Client: What chemical problem does this site on the PIN domain-containing protein pose?

Consultant: Its mostly helical surface mixes alanines and leucines with charged side chains, so a binder must cover nonpolar patches while accommodating nearby charges. All structures and outcomes here come from computation, not measurement.

Client: The target sequence is: MSVLIDTNILLDVALKREPFYQASALAMAKARSVGDTLLCATSVTTLHYFLRQKQGEAGARRFLDQCLNAMTVARVEKATLQAASNSPMADFEDGVIAHAAQACAASLILTRNPKDFVKSPVPAVTPEAYLNQP

The starting two-helix minibinder is: EDEDEDDEDELEELEELMEFYIIIAYFLATYLHKMEKEAKKDGDDPEELKILRKMLRVLIEDAMRIMKLAEKLREED

Predicted starting complex, target first:
């Protein structure tokens, strides 16, 4: 079972964003215990952009190194981008994440904004909903 | 500043406890991840791994209860 981790979840953990930090961190631990955790390739650059502003270049790269050591990168190829472009999903970046998840056969997307993934080919859940699953 | 420092001290203690739980959950999850991959490769499901999965589930459930307590403290002014 593989779970793709949306960028917002990783930002919650990296920046300890209250009130989301604890649920996001615990949900990631649960996902890691049952299978591979996936990170979309485009999320890596997005993470760097936001983390550099808050933690400096060194801080951003430390967190990214941890992610890349612990997680599998979901590839983004021309076919992925074309699928996102043709997708009924409103946000293009979310569409890329969803189709990268599909291409890697992810079972689930972990996100704070499951409403943005309603039309996603891969189901999405919040950290709290994930933690309440048996 | 105009913050209630006693309430913030109690909330800080709960958040430190949560940090401890998150750290333990991370270590246990990482250990389980490695052992699950090795067991799956050999077609094994050893009893030790079943126990460790249960321990992680209980730990997460306890952490969720503490998290909800901290959330209630943040909502009370």
């Amino acid at each position: 079972m593989s779970v793709l981790i949306d960028t917002n979840i990783l930002l919650d953990v990296a920046l300890k964003r209250e009130p989301f930090y604890q649920a996001s961190a615990l949900a990631m631990a649960k996902a890691r215990s049952v299978g591979d955790t996936l990170l979309c390739a485009t999320s890596v650059t997005t993470l760097h952009y936001f983390l550099r502003q808050k933690q400096g270049e060194a801080g951003a790269r430390r967190f990214l190194d941890q992610c890349l050591n612990a997680m599998t990168v979901a590839r983004v190829e021309k076919a992925t981008l074309q699928a996102a472009s043709n997708s009924p999903m409103a946000d293009f970046e979310d569409g890329v994440i969803a189709h990268a998840a599909q291409a890697c056969a992810a079972s689930l997307i972990l996100t704070r904004n499951p409403k943005d993934f309603v039309k996603s080919p891969v189901p999405a859940v919040t950290p709290e909903a994930y933690l309440n699953q048996p | 500043e105009d913050e209630d420092e006693d309430d913030e001290d109690e909330l800080e203690e709960l958040e430190e406890l949560m940090e401890f739980y998150i750290i333990i959950a991370y270590f246990l999850a990482t250990y389980l991840h490695k052992m699950e991959k090795e067991a799956k490769k050999d077609g094994d499901d050893p009893e030790e791994l079943k126990i460790l999965r249960k321990m992680l589930r209980v730990l997460i459930e306890d952490a969720m209860r503490i998290m909800k307590l901290a959330e209630k403290l943040r909502e009370e002014d």

For the first trial, is p.Lys37Gln an upgrade?

Consultant: Yes, a predicted upgrade, and it becomes the current lead. Binder Lys37 grazes target Asp36, whereas glutamine grazes Thr72. The first helix gains packing on target Gln66 and Asn69 but loses it on Leu26. The gain may reflect this reseating more than glutamine's own faint contact.

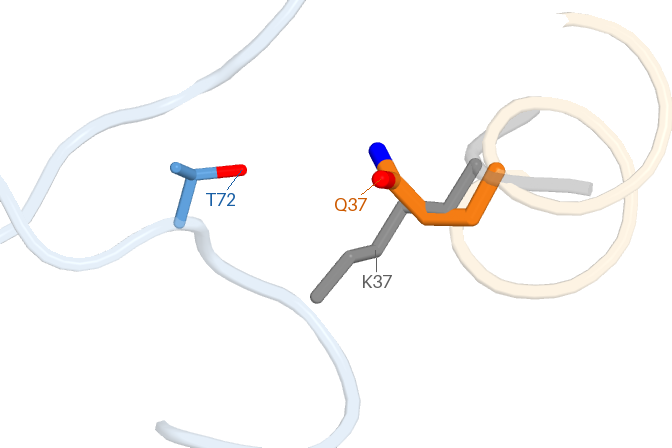
The p.Lys37Gln edit beside target Thr72, with the old side chain gray, the new one orange and target residues blue. Only one of the repeated predictions is pictured each time, with dashes for its possible hydrogen bonds; a bond that most other predictions lack is treated as absent in the text.

Client: Is p.Gln37Ile + p.Leu56Lys + p.Met64Arg harmful or helpful?

Consultant: Very harmful, the predictions suggest, with no reliable binding arrangement. In the current lead, Leu56 rests against target Arg32 and Ser33, and Met64 against Leu131. Positive charges may suit neither spot, though Ile37 could also contribute.

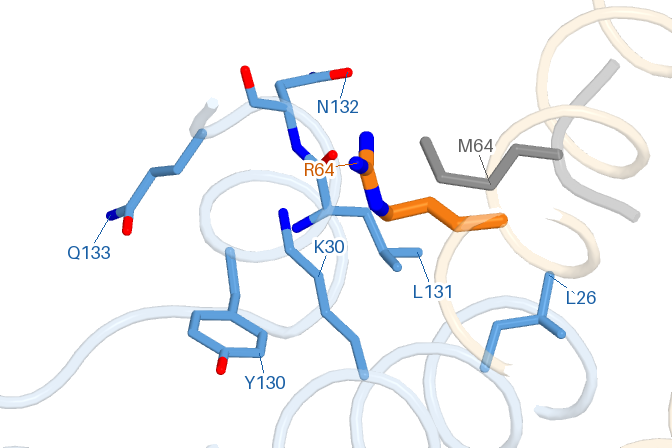
The p.Met64Arg edit on the earlier pose, near target Leu26, Leu131 and Asn132.

Client: How would you classify p.Leu32Met + p.His33Phe + p.Glu36Asp + p.Leu56Ile?

Consultant: As strongly affinity-reducing in the model. Binder Met32 and Ile56 both touch target Ser33, but Phe33 trades histidine's packing on target Asn69, Ala70 and Met71 for Gly35. The shorter Asp36 loses glutamate's salt bridge to target Arg32. Those losses plausibly outweigh the new packing.

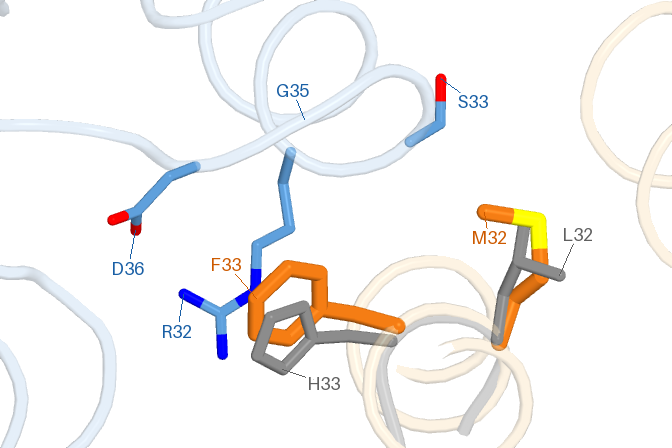
The p.His33Phe + p.Leu32Met edits near target Arg32, Ser33, Gly35 and Asp36.

Client: Is p.Gln37Glu + p.Arg53Trp expected to enhance or reduce affinity?

Consultant: It is expected to reduce it sharply, leaving the binder's placement uncertain. Binder Gln37 and Arg53 only brush target Thr72 and Ser33, respectively, so lost contacts hardly explain this.

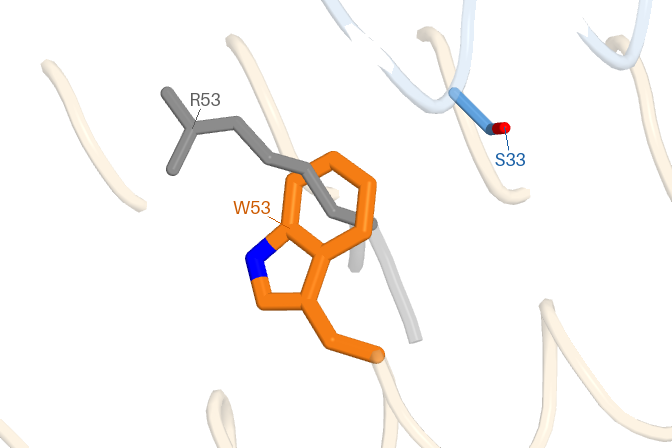
The p.Arg53Trp edit beside target Ser33.

Client: Does p.Leu56Lys + p.Ile60Val + p.Met64Leu bind less or more avidly than the current lead?

Consultant: Far less avidly, by prediction, and no convincing complex forms. Binder Ile60 lies on target Ala29 and Lys30, and Met64 on Leu131; their replacements have less reach. Lys56, plausibly repelled by target Arg32, now features in two collapses, although never alone.

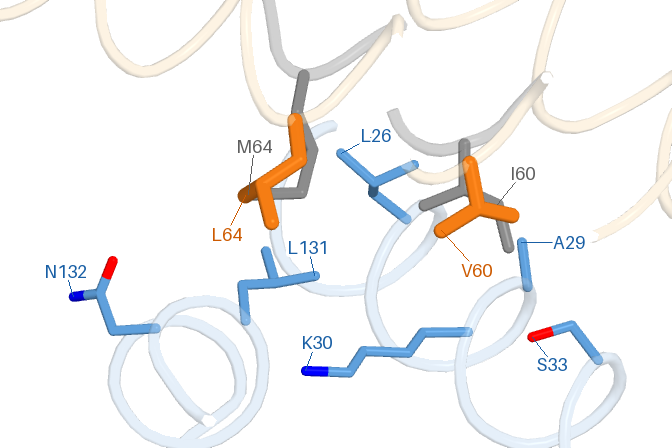
The p.Ile60Val + p.Met64Leu edits near target Leu26, Ala29, Lys30 and Leu131.

Client: Does p.Leu32Val + p.Ile60Lys bind the target more tightly?

Consultant: No, predicted binding is much weaker, without a dependable pose. Binder Leu32 only skims target Arg32, so I suspect Lys60, which puts a positive charge where isoleucine meets target Ala29 and the positive Lys30.

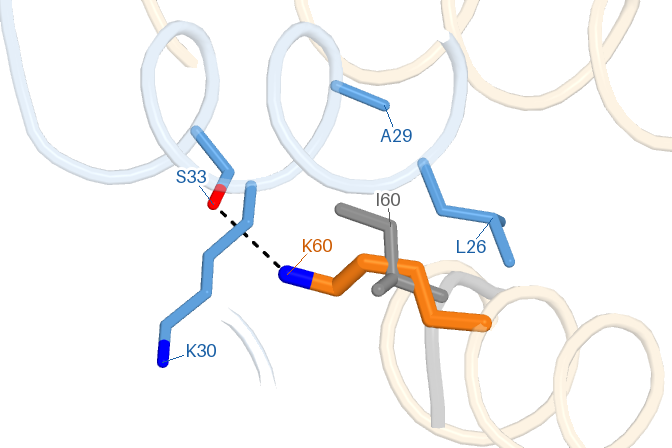
The p.Ile60Lys edit near target Leu26, Ala29, Lys30 and Ser33.

Client: Is p.Glu15Ser + p.Leu56Phe an upgrade?

Consultant: Yes, a computed upgrade, and it is now the current lead. Binder Ser15 gives up glutamate's hydrogen bond to target Gln22. Where leucine touches target Arg32 and Ser33, Phe56 covers Ala29, Lys30 and Ser33. The binder shifts, restoring its Ile22 to target Leu26. The broad ring may suit this surface, but removing a negative charge near target Glu18 could also help.

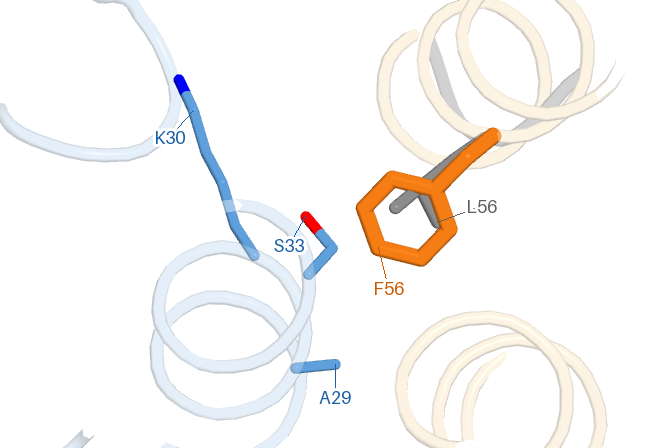
The p.Leu56Phe edit against target Ala29, Lys30 and Ser33.

Client: Is p.Ile60Met + p.Met64Ser harmful or helpful?

Consultant: Harmful, going by the prediction. Binder Met60 settles onto target Leu26, which isoleucine now only grazes, but Ser64 abandons methionine's packing on target Leu131 and Asn132. Serine is probably too small and polar to cover that patch.

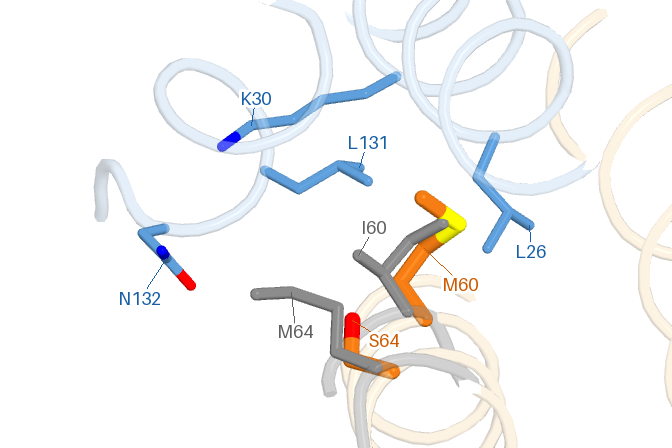
The p.Ile60Met + p.Met64Ser edits near target Leu26, Lys30, Leu131 and Asn132.

Client: Does p.Ala70Ile count as affinity-enhancing, affinity-reducing or neutral?

Consultant: Neutral in the model, so it is not kept. Neither side chain holds a target contact. A salt bridge appears between binder Arg74 and target Glu18, without a clear benefit.

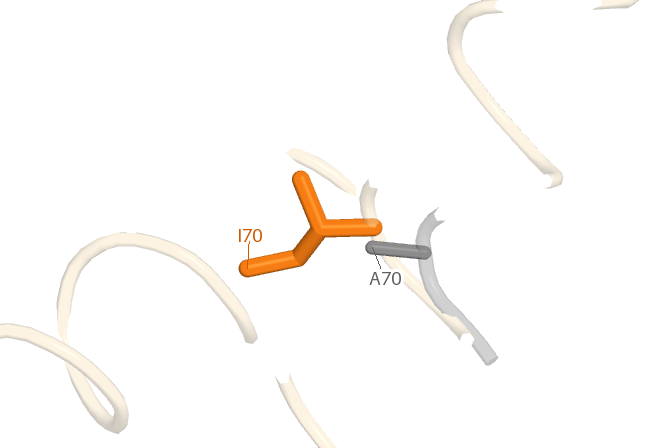
The p.Ala70Ile edit, with no target residue close enough to draw.

Client: What is expected of p.Ser15Asn + p.Ile60Met + p.Asp77Leu?

Consultant: It is expected to enhance affinity, and becomes the current lead. Binder Asn15 hydrogen-bonds to target Gln22, which serine scarcely reaches. Binder Met60 and Met18 both gain packing on target Leu26, while position 77 stays out of contact. Credit cannot be divided, but Met60's presence here points toward Ser64 as the earlier liability.

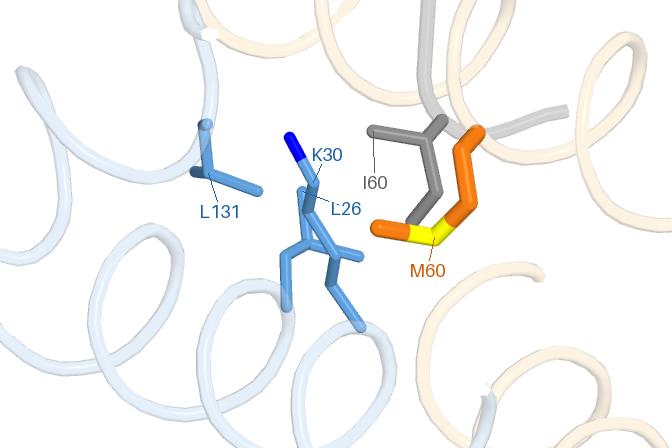
The p.Ile60Met edit near target Leu26, Lys30 and Leu131.

Client: Does p.Asp4Arg + p.Thr30Asp + p.Ile51Thr + p.Met67Leu bind less or more avidly?

Consultant: About equally avidly, as modelled, so the current lead stays. Binder Asp30 turns threonine's glancing contact with target Arg32 into a salt bridge. However, Leu67 keeps only target Ala23 of methionine's partners, losing Gln22 and Leu26, and binder Asn15 loses its hydrogen bond. These changes may cancel; positions 4 and 51 have no lasting target contact.

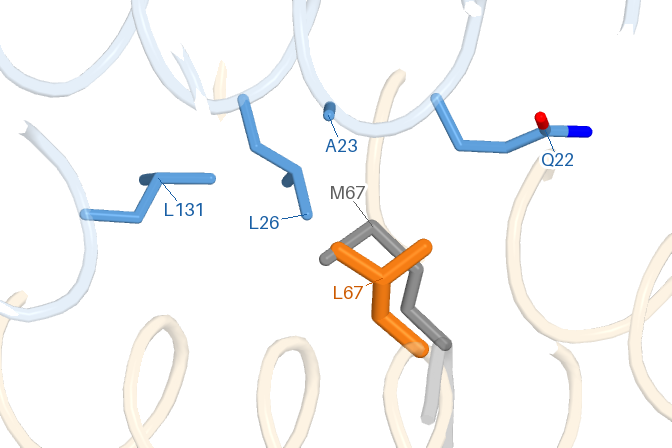
The p.Met67Leu edit near target Gln22, Ala23 and Leu26.

Client: Does p.Asp44Gly bind more tightly than the current lead?

Consultant: No, predicted binding is essentially unchanged. Neither residue engages the target from this binder loop, and the edit is dropped.

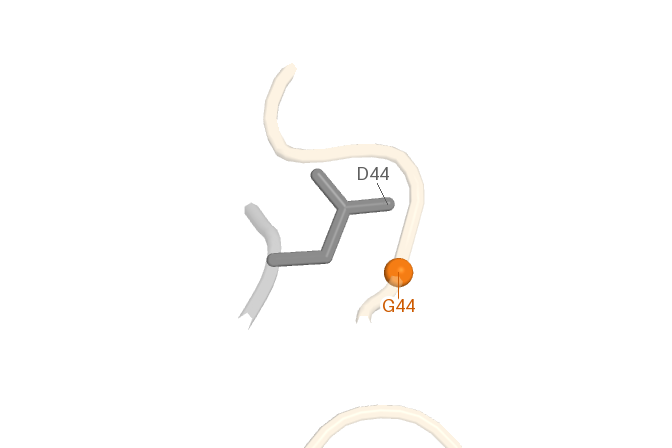
The p.Asp44Gly edit, with no target residue within drawing distance.

Client: Is p.Asn15Val + p.Glu19Tyr + p.Glu36Asp + p.Met60Arg an upgrade?

Consultant: No, a large predicted downgrade, with no trustworthy pose. Binder Glu19 forms a salt bridge with target Lys16 and a hydrogen bond with Tyr21, and tyrosine lacks its charge. Val15's side chain cannot hydrogen-bond to target Gln22, and Arg60 brings charge to target Leu26. Any of these could matter, while binder Glu36 has little contact to lose.

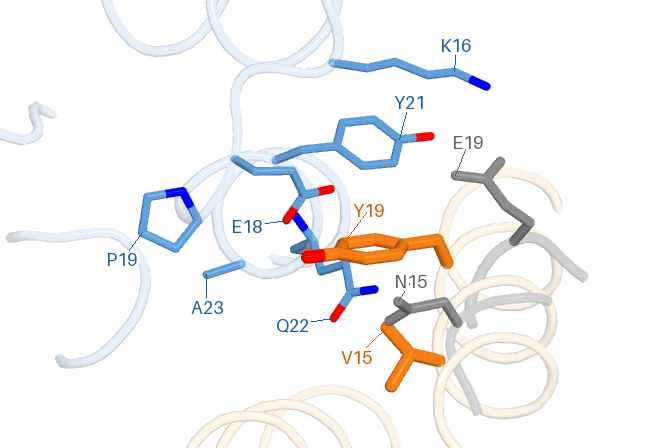
The p.Glu19Tyr + p.Asn15Val edits on the earlier pose, near target Lys16, Tyr21 and Gln22.

Client: Is p.Thr30Asp + p.Glu61Arg harmful or helpful?

Consultant: Neither, the predictions suggest, so it is set aside. Binder Asp30 again pairs with target Arg32, and position 61 stays clear of the target. The salt bridge may only repay the cost of taking water from both charges.

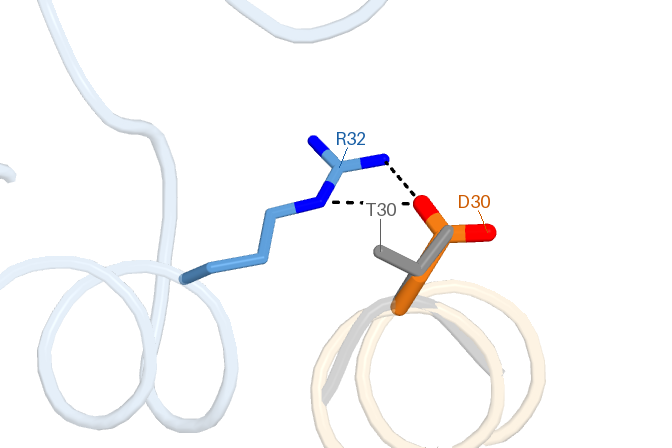
The p.Thr30Asp edit beside target Arg32.

Client: How would you classify p.Thr30Glu + p.Met64Val + p.Met67Leu + p.Ala70Ile?

Consultant: As affinity-enhancing in the model, making it the current lead. Binder Glu30 bridges to target Arg32. Val64 keeps target Leu131 but releases Asn132, Leu67 retains only Ala23, and Ile70 brushes Gln22. Leu67 and Ile70 appear in neutral trials, so Glu30 or Val64 may matter more. Glutamate offers more reach than aspartate and generally suits helices better, but no trial isolates it.

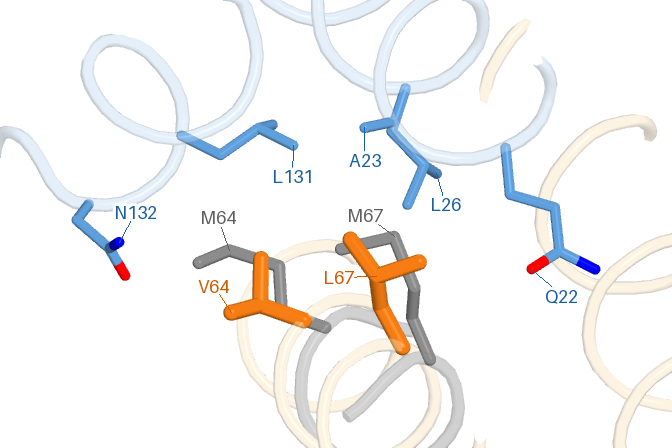
The p.Met67Leu + p.Met64Val edits near target Ala23, Leu26, Leu131 and Asn132.

Client: Is p.Tyr26His + p.Glu36Gln + p.Lys68Glu expected to enhance or reduce affinity?

Consultant: It is expected to do neither, and is not kept. Binder His26 replaces tyrosine's packing on target Ala25 with a hydrogen bond to its backbone, keeps Ala29 and adds Met28. Binder Gln36 bonds to the backbone of target Ser33, but Glu68 loses lysine's hydrogen bond to target Asn132. It looks like an even trade.

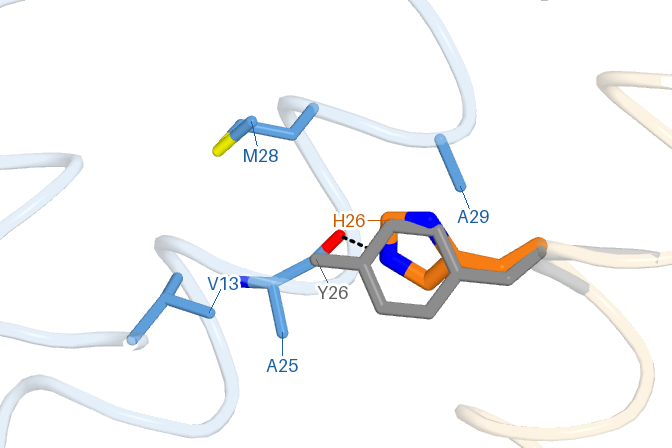
The p.Tyr26His edit near target Ala25, Met28 and Ala29.

Client: Does p.Asn15Leu + p.Ala29Trp + p.His33Trp bind less or more avidly?

Consultant: Much less avidly, by prediction, and the pose becomes unreliable. Binder Ala29 nestles against target Ala29, Arg32 and Ser33, probably leaving no room for tryptophan. Binder His33 hydrogen-bonds to the backbones of target Arg32 and Gly35, an arrangement a larger ring may disrupt. Leu15 also forfeits the bond to target Gln22.

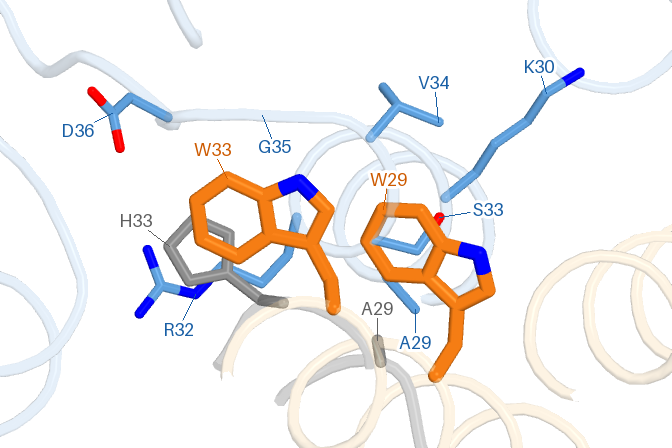
The p.His33Trp + p.Ala29Trp edits on the earlier pose, near target Ala29, Arg32, Ser33 and Gly35.

Client: Which design is best overall?

Consultant: The current lead, which has a confidently modelled interface and is predicted to bind far better than the start. It carries p.Glu15Asn + p.Thr30Glu + p.Lys37Gln + p.Leu56Phe + p.Ile60Met + p.Met64Val + p.Met67Leu + p.Ala70Ile + p.Asp77Leu.

Its sequence is: EDEDEDDEDELEELNELMEFYIIIAYFLAEYLHKMEQEAKKDGDDPEELKILRKMFRVLMEDAVRILKLIEKLREEL

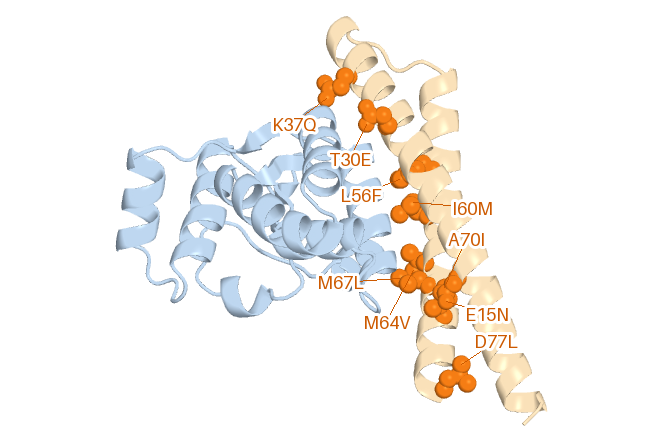
The final complex, with the target pale blue, the binder pale orange and side chains that differ from the start as orange spheres.

Client: What does this target want from a binder?

Consultant: The predictions favor a nonpolar center. Binder Met18, Ile22, Met60 and Ala63 surround target Leu26, while Phe56 covers target Lys30 and Ser33. Binder Val64 meets target Leu131, Leu67 meets Ala23, and small Ala29 lets the helices sit close.

Around that center they favor polar partners: binder Asn15 for target Gln22, Glu19 for Lys16 and Tyr21, Glu30 for Arg32, His33 for the backbone at Arg32 and Gly35, and Arg74 for Glu18. An added salt bridge does not guarantee a gain.

They argue against positive charge at binder positions 56, 60 and 64, serine at 64, tryptophan at 29 and larger rings at 33. Those warnings all come from combined edits, so each remains an inference.